# Side-chain swaps in a nanobody against a bacterial YbjN domain-containing protein

The target, a YbjN domain-containing protein: MVTREDIQSFIDRLDGMVQEVEEVQPGLWLIQTSESAEVVVHFNPSVVVLRVRVMEPPADESRRRELYRELLELNASDLVHGSYGLEGDHVVLTDALELESLDFSEFQASFDSILLALASHMGALAPYRER

The starting nanobody, numbered sequentially: QVQLQESGGGLVQPGGSLRLSCAASGRILSDDTVSWFRQAPGKEREFVAVAILWLGEVFYADSVQGRFTVSRDDAKNTVYLQMNSLKPEDTAVYYCAIREELSSGRVARYWGQGTQVTVSS

The two are predicted to dock like this:
């Protein structure tokens, strides 16, 4: 079973993609990436969860509907790892990895994939970032 | 420029309650990670709580779990730390802080000035 210390080791090995890391409490890391994203890594019983803040939805209901359709289409056709979802007032990109046999290559694949998705979808989502 | 102002500290008896405020100007906090730290005389600053506002999640140090609660008032751009069942060992200066990504890509942490909490008979 992968431990908190193993996850710390995985994060340390992400060297070139990470600007700053802060473990604010055991099992909760705030990561600032070199591409200006903030990733929250949270160690839970049986899983580790990666979350990236994407955007606040627009206030206009019609534009929100268009955004949500776009996000669902991206989930179905374009995301390799994780999915867009809503948490509170924000769109969040989340991937959950089971700890039992997780290795660095799987952790790195998830981390890289969600950051690549955020970057590559930036243009498609830009029209909806206005309040 | 981001500025944080803590308030609500004071003198309280053991078992009492206080609510601290962290008011922000120059920035809307709804997208932030807001932390509370405290520093007792002669000791290092220690973690109390972190609210990851864009996730709607709050995490607490073991020593305050179940006694302290973070909440927010978006209309006032303010985060609160409700402190119940206070103990003498909670005596400290309490600080709130946020993280901000600079245009250079580096992260800065902005601290408030602090508010004194004293728990004493």
């Amino acid at each position: 079973m992968v431990t908190r210390e193993d996850i710390q080791s995985f994060i340390d090995r992400l060297d070139g993609m990470v600007q700053e890391v802060e473990e604010v409490q055991p099992g909760l890391w705030l990561i600032q990436t070199s591409e200006s994203a903030e990733v929250v890594v949270h160690f839970n019983p049986s899983v580790v969860v990666l979350r990236v803040r994407v955007m606040e939805p627009p206030a206009d209901e019609s534009r929100r509907r268009e955004l949500y359709r776009e996000l669902l289409e991206l989930n179905a056709s374009d995301l390799v790892h994780g999915s867009y979802g809503l948490e509170g007032d924000h769109v969040v990109l989340t991937d959950a990895l089971e700890l039992e046999s997780l290795d660095f290559s799987e952790f790195q694949a998830s981390f890289d994939s969600i950051l690549l998705a955020l970057a590559s979808h930036m243009g498609a989502l830009a029209p909806y970032r206005e309040r | 420029q981001v500025q944080l102002q803590e308030s609500g500290g004071g003198l309280v008896q053991p078992g009492g309650s206080l609510r601290l405020s962290c008011a922000a100007s120059g920035r809307i906090l709804s997208d932030d990670t807001v932390s509370w730290f405290r520093q007792a005389p002669g000791k290092e600053r220690e973690f109390v709580a972190v609210a990851i506002l864009w996730l709607g999640e709050v995490f607490y140090a073991d020593s305050v779990q179940g006694r302290f609660t973070v909440s927010r008032d978006d209309a006032k751009n303010t985060v609160y730390l409700q402190m119940n069942s206070l103990k003498p060992e909670d005596t400290a200066v309490y600080y709130c802080a946020i993280r901000e990504e600079l245009s250079s890509g580096r992260v800065a942490r902005y601290w408030g000035q602090g508010t004194q909490v004293t728990v004493s008979s």

All complexes described here were modelled, and the outcomes drawn from them are predictions rather than measurements.

## Round 1: Ile52 to Leu

Swapping the binder's Ile52 to Leu, in CDR2, ranked lower than the starting design, which remained the reference. Both isomers touched target Val40, but binder Leu55 shifted from Val40 to target Glu87, and binder Glu101 lost target Gln32. The altered branching may have unsettled the surrounding fit.

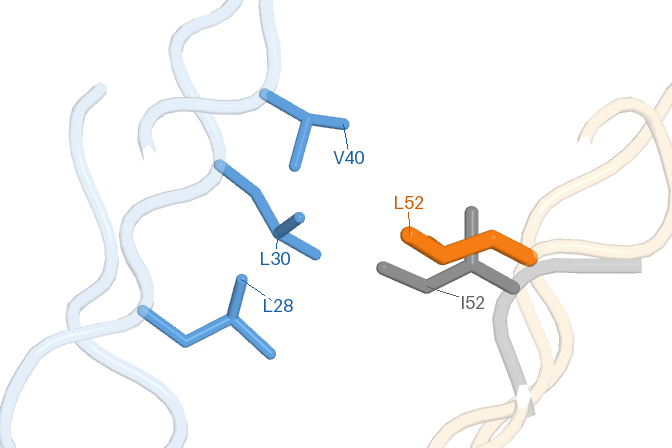
Ile52 to Leu, with the old side chain gray, the new one orange, and target Leu28, Leu30 and Val40 blue. The close-ups each come from a single predicted structure, whose polar contacts are dashed; only those that persist from model to model count as bonds in the text.

## Round 2: Ile52 to Ala, Phe59 to Met

With Ile52 changed to Ala and Phe59 to Met, the modelled interface deteriorated sharply. These CDR2 residues had covered target Val40, Leu28 and His42, and the variant could not be placed reliably. Lost hydrophobic bulk was a plausible cause, although the swaps were not separated.

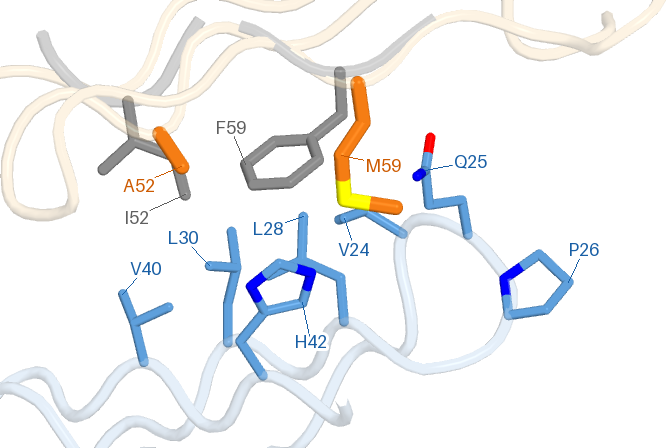
Ile52 to Ala and Phe59 to Met, overlaid on the reference near target Leu28, Val40 and His42.

## Round 3: Leu55 to Gly, Phe59 to Asn

Leu55 to Gly with Phe59 to Asn ranked far lower. In CDR2, Leu55 had rested against target Val40, Arg51 and Val92, and Phe59 against Leu28 and His42. Both swaps removed nonpolar surface from these strand contacts, and no dependable binding mode emerged.

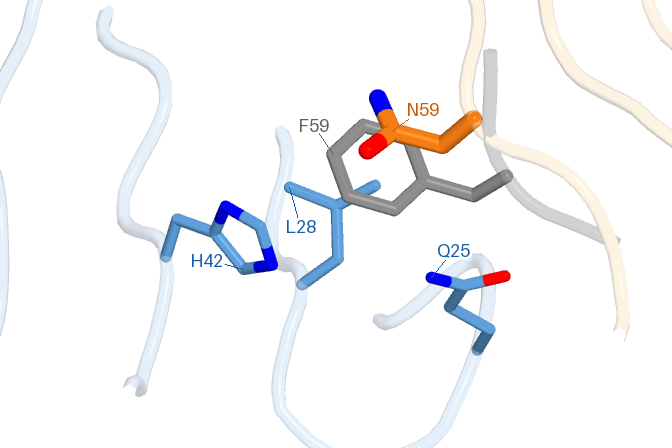
Phe59 to Asn, beside target Gln25, Leu28 and His42.

## Round 4: Glu57 to Tyr

The predicted effect of Glu57 to Tyr, in CDR2, was negative. Glutamate had formed a salt bridge with target Arg51, despite lying near the like-charged Glu87. Tyrosine hydrogen-bonded to both target residues and leaned on Arg51, but the ion pair was apparently worth more.

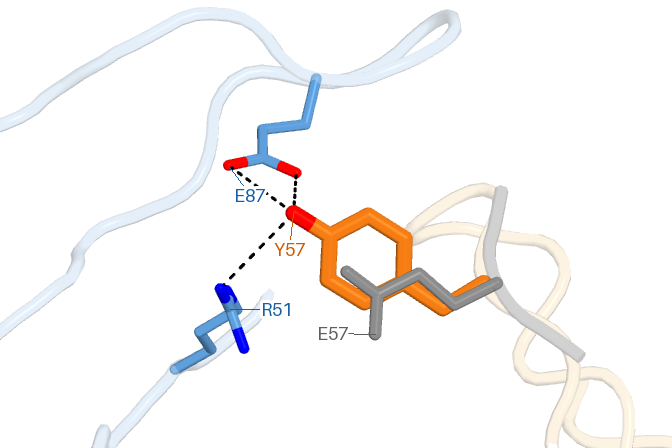
Glu57 to Tyr, with target Arg51 and Glu87.

## Round 5: Leu55 to Thr

Changing Leu55 to Thr made the modelled interaction much weaker. Leucine's contacts with target Val40, Arg51 and Val92 gave way to an uncertain placement of the whole binder. Threonine was probably too short and polar for this patch.

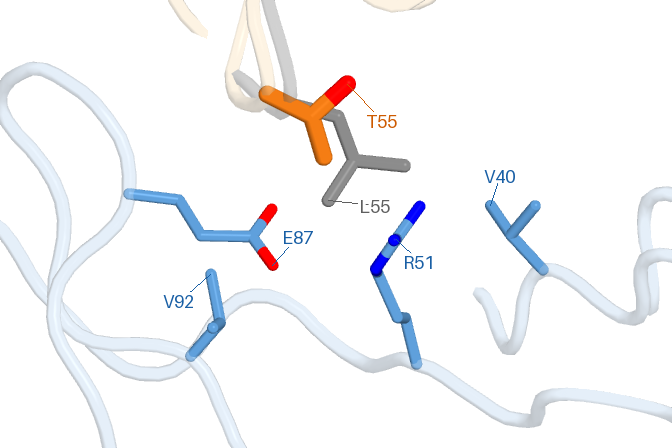
Leu55 to Thr, near target Val40, Arg51, Glu87 and Val92.

## Round 6: Glu100 to Arg

Glu100 to Arg, in CDR3, ranked higher and became the reference. Neither residue touched the target consistently, so direct contacts did not explain the gain. Binder Asp31 no longer lay near target Glu56, and the charge reversal may also have suited a face rich in glutamates.

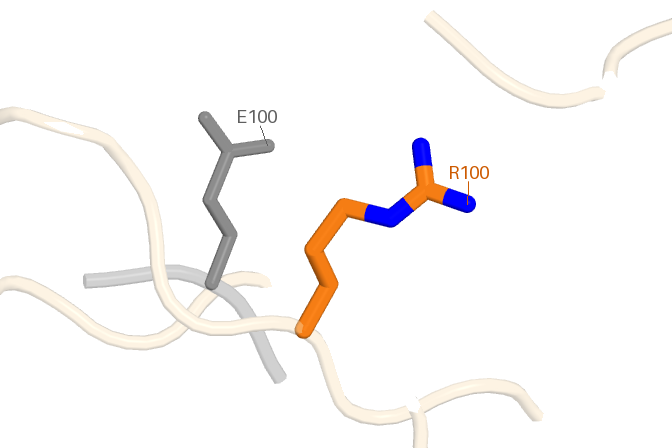
Glu100 to Arg, with no target residue near enough to draw.

## Round 7: Gly105 to Leu

Gly105 to Leu, in CDR3, was expected to hurt. Glycine had grazed target Gln19 and Gln32, and leucine merely brushed Gln19. New hydrogen bonds appeared elsewhere, but binder Arg99 lost its salt bridge to target Glu38 and its contact with Leu30, suggesting a disturbed loop.

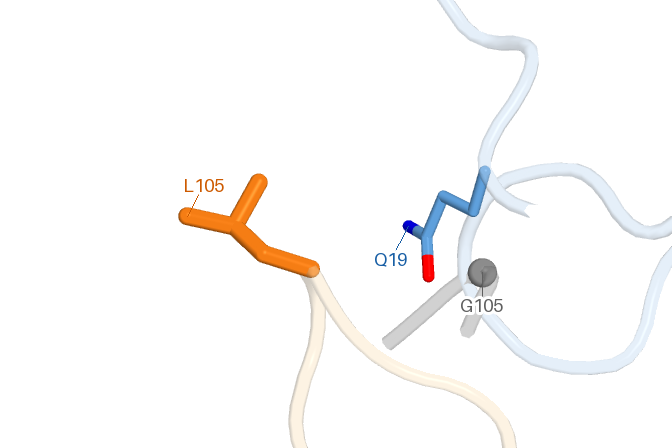
Gly105 to Leu near target Gln19, with the earlier binder overlaid on the new pose.

## Round 8: Trp54 to Asp, Arg99 to Ile

Together, Trp54 to Asp and Arg99 to Ile had a strongly negative predicted effect. The CDR2 tryptophan had spanned a target surface including Val40, Arg51, Arg53 and His90, and hydrogen-bonded to Glu38. The CDR3 arginine had paired with target Glu22 and Glu38. With both gone, the binder found no convincing position.

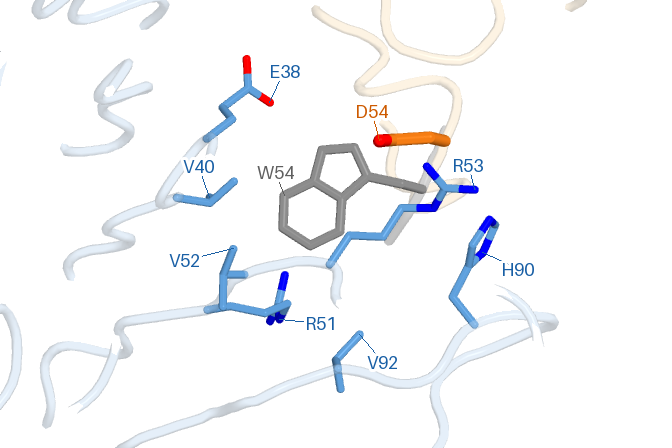
Trp54 to Asp, among target Glu38, Val40, Arg51, Arg53, His90 and Val92.

## Round 9: Phe59 to Ile

The modelled interaction weakened when Phe59 became Ile. Isoleucine still met target Leu28 and His42, so no partner was lost. A flat aromatic ring perhaps covered them better than a branched chain.

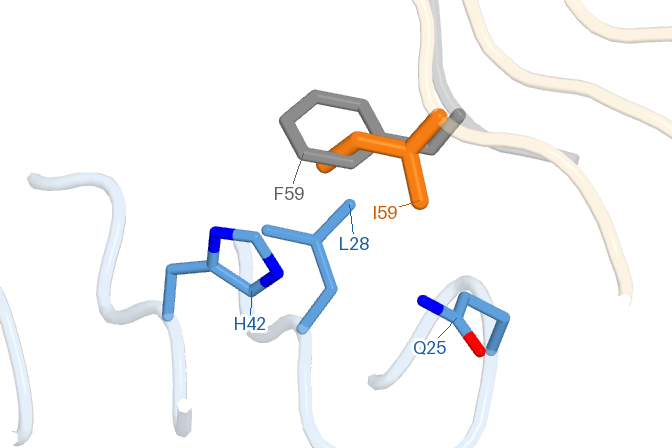
Phe59 to Ile, with target Gln25, Leu28 and His42.

## Round 10: Asp31 to Thr, Arg109 to His

The modelled interface improved with Asp31 to Thr and Arg109 to His, and both joined Arg100 in the reference. In CDR1, threonine kept aspartate's contact with target Arg53. In CDR3, histidine replaced a salt bridge to target Glu22 with a hydrogen bond. Binder Thr33 also gained contact with target Leu30. Neither position seemed to need a full charge, but the credit could not be divided.

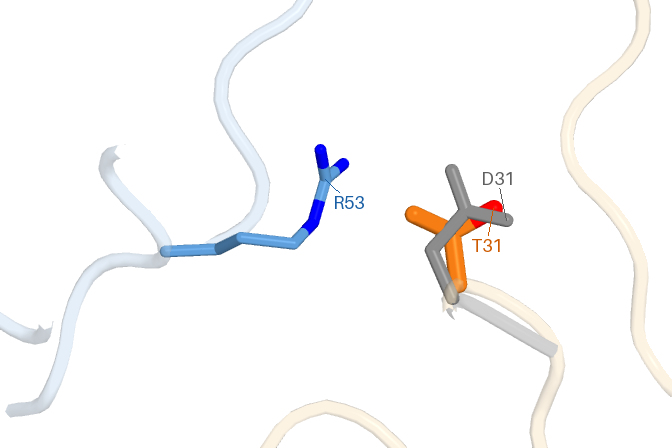
Asp31 to Thr, beside target Arg53.

## Round 11: Arg99 to Leu

Arg99 to Leu ranked far lower. Arginine had bridged target Glu22 and Glu38 while lying against Leu30, whereas leucine only skimmed the surface. Binder His109 also lost its hydrogen bond to Glu22. This lone swap pointed to a need for a long, positive side chain between the acids.

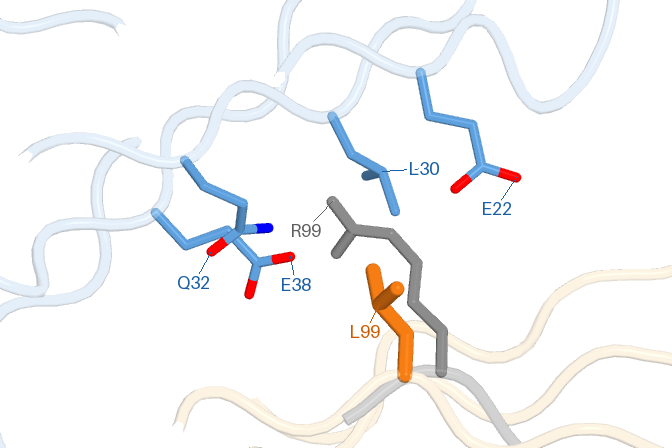
Arg99 to Leu, with target Glu22, Leu30, Gln32 and Glu38.

## Round 12: Trp54 to Leu, Leu55 to Glu

Trp54 to Leu with Leu55 to Glu was expected to hurt greatly. The original pair had shared target Val40, Arg51 and Val92, and the variant gave no trustworthy complex. Losing the broad ring, placing a charge against valines, or both could have been responsible.

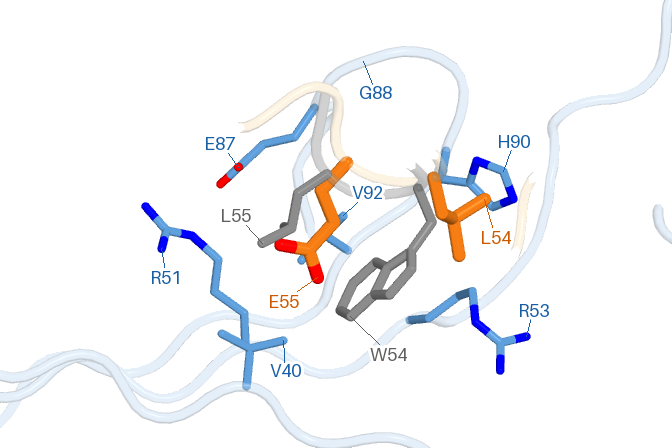
Trp54 to Leu and Leu55 to Glu, overlaid on the reference near target Val40, Arg51, Arg53 and Val92.

## Round 13: Val50 to Phe, Arg99 to Pro

Val50 to Phe and Arg99 to Pro left the modelled interaction far weaker and its geometry uncertain. Val50, in CDR2, had lightly touched target Val24 and Leu28. Proline could not supply Arg99's salt bridges, which echoed round 11, but the phenylalanine's share remained unknown.

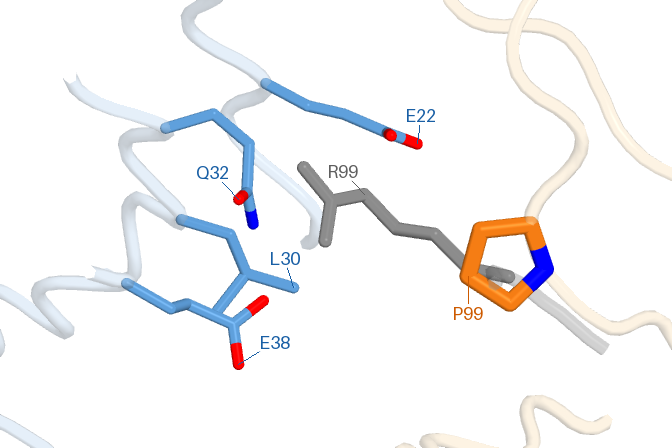
Arg99 to Pro, overlaid on the reference near target Glu22, Leu30 and Glu38.

## Round 14: Leu55 to Lys, Glu101 to Leu

After Leu55 to Lys and Glu101 to Leu, the modelled interface deteriorated severely, leaving no reliable arrangement. Glu101, in CDR3, had only brushed target Gln32, Ser36 and Arg53. Lysine at the patch formed by target Val40, Val92 and the positive Arg51 seemed the likelier problem, though it was not tested alone.

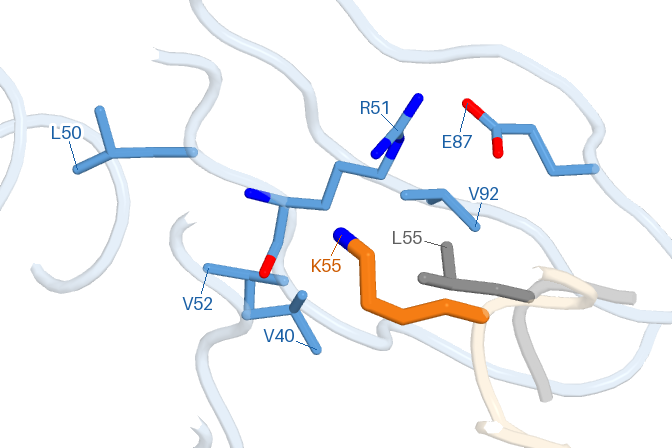
Leu55 to Lys, overlaid on the reference near target Val40, Arg51 and Val92.

## Round 15: Ser30 to Arg, Thr31 to Asp

The CDR1 swaps Ser30 to Arg and Thr31 to Asp ranked lower. Arginine formed a salt bridge with target Glu56, which serine had scarcely reached, and aspartate added one to the existing contact with target Arg53. Binder Thr33, however, lost target Leu30. The new ion pairs may not have repaid the cost of shedding water.

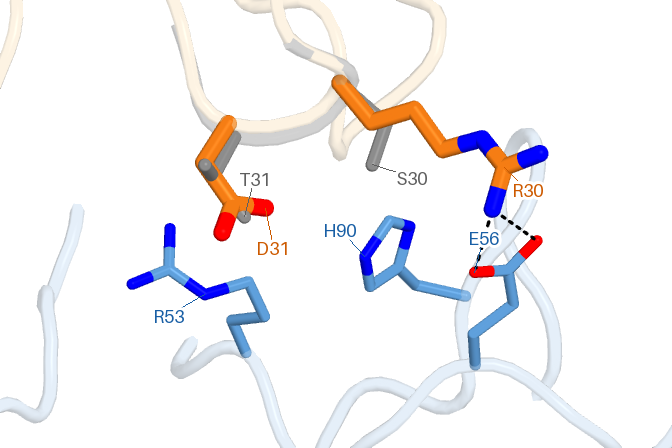
Ser30 to Arg and Thr31 to Asp, with target Arg53, Glu56 and His90.

## Round 16: Glu101 to Pro

Glu101 to Pro had a positive predicted effect and entered the reference. Proline settled against target Gln32, which glutamate had only grazed, and the backbone of binder Ser103 gained a hydrogen bond to target Ser36. Binder Trp54 lost its packing against target Glu38 but kept the hydrogen bond. Proline may have held CDR3 in a suitable shape.

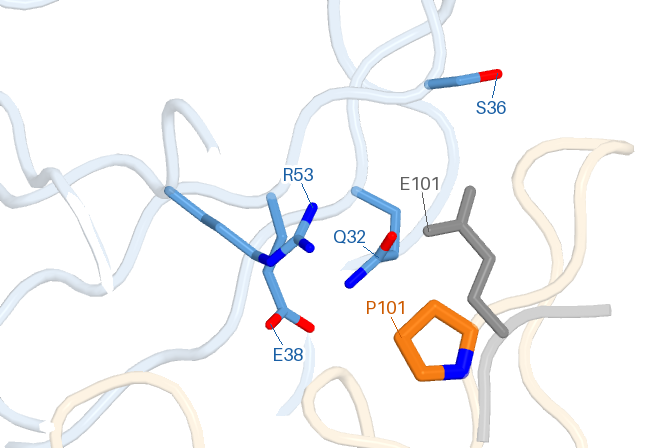
Glu101 to Pro, near target Gln32, Ser36, Glu38 and Arg53.

## Round 17: Thr33 to Trp, Ile52 to Leu

Combining Thr33 to Trp with Ile52 to Leu ranked much lower. Thr33, in CDR1, had touched target Leu30, and Ile52 had met Leu28, Leu30 and Val40. The variant lacked a credible pose. Tryptophan may have crowded this site, while Leu52 had already been unfavorable alone.

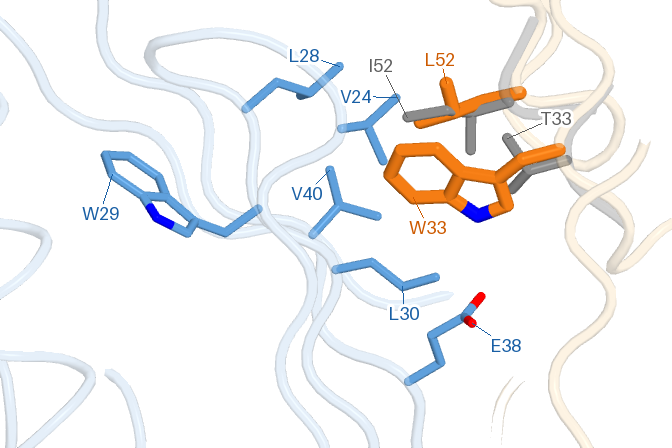
Thr33 to Trp and Ile52 to Leu, near target Leu28, Leu30 and Val40.

## Round 18: Phe59 to Met, Gly105 to Leu

Phe59 to Met with Gly105 to Leu greatly weakened the modelled interaction, and the new contacts could not be established. The pair removed the ring from target Leu28 and His42 and repeated the unfavorable swap near target Gln19, so both may have contributed.

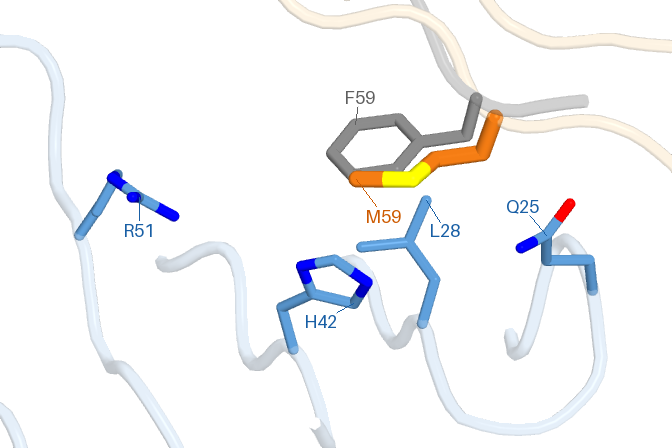
Phe59 to Met, with target Gln25, Leu28, His42 and Arg51.

## The final design

The best design came from round 16 and ranked far higher than the start. It carried Asp31 to Thr, Glu100 to Arg, Glu101 to Pro and Arg109 to His.

Final sequence: QVQLQESGGGLVQPGGSLRLSCAASGRILSTDTVSWFRQAPGKEREFVAVAILWLGEVFYADSVQGRFTVSRDDAKNTVYLQMNSLKPEDTAVYYCAIRRPLSSGRVAHYWGQGTQVTVSS

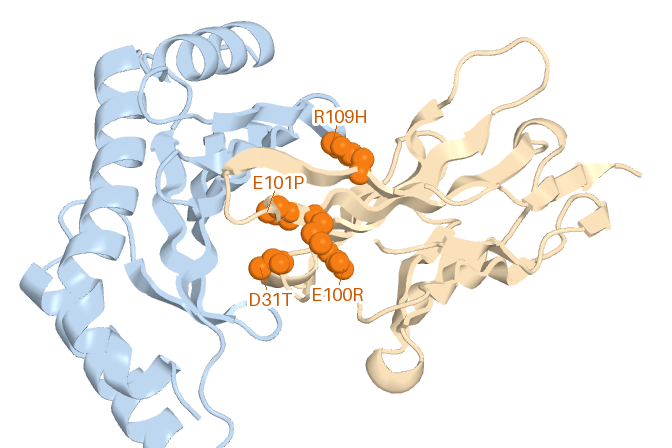
The final complex, with the target pale blue, the binder pale orange and the changed side chains as orange spheres.

## What the target wants from a binder

The predictions favored a hydrophobic CDR2 laid across the target's strands: Ile52 against target Leu28, Leu30 and Val40, Leu55 against Val40, Arg51 and Val92, and an aromatic Phe59 against Leu28 and His42. The broad ring of binder Trp54 appeared central too, although it was never changed alone. Charge was favored at binder Arg99, between target Glu22 and Glu38, and at binder Glu57, opposite target Arg51.

Gains came around this core, from Arg100, Pro101 and the pairing of Thr31 with His109. The predictions argued against polar or charged residues at binder position 55, nonpolar replacements for Arg99, leucine at 52 or 105, and assuming that extra salt bridges at the rim would help.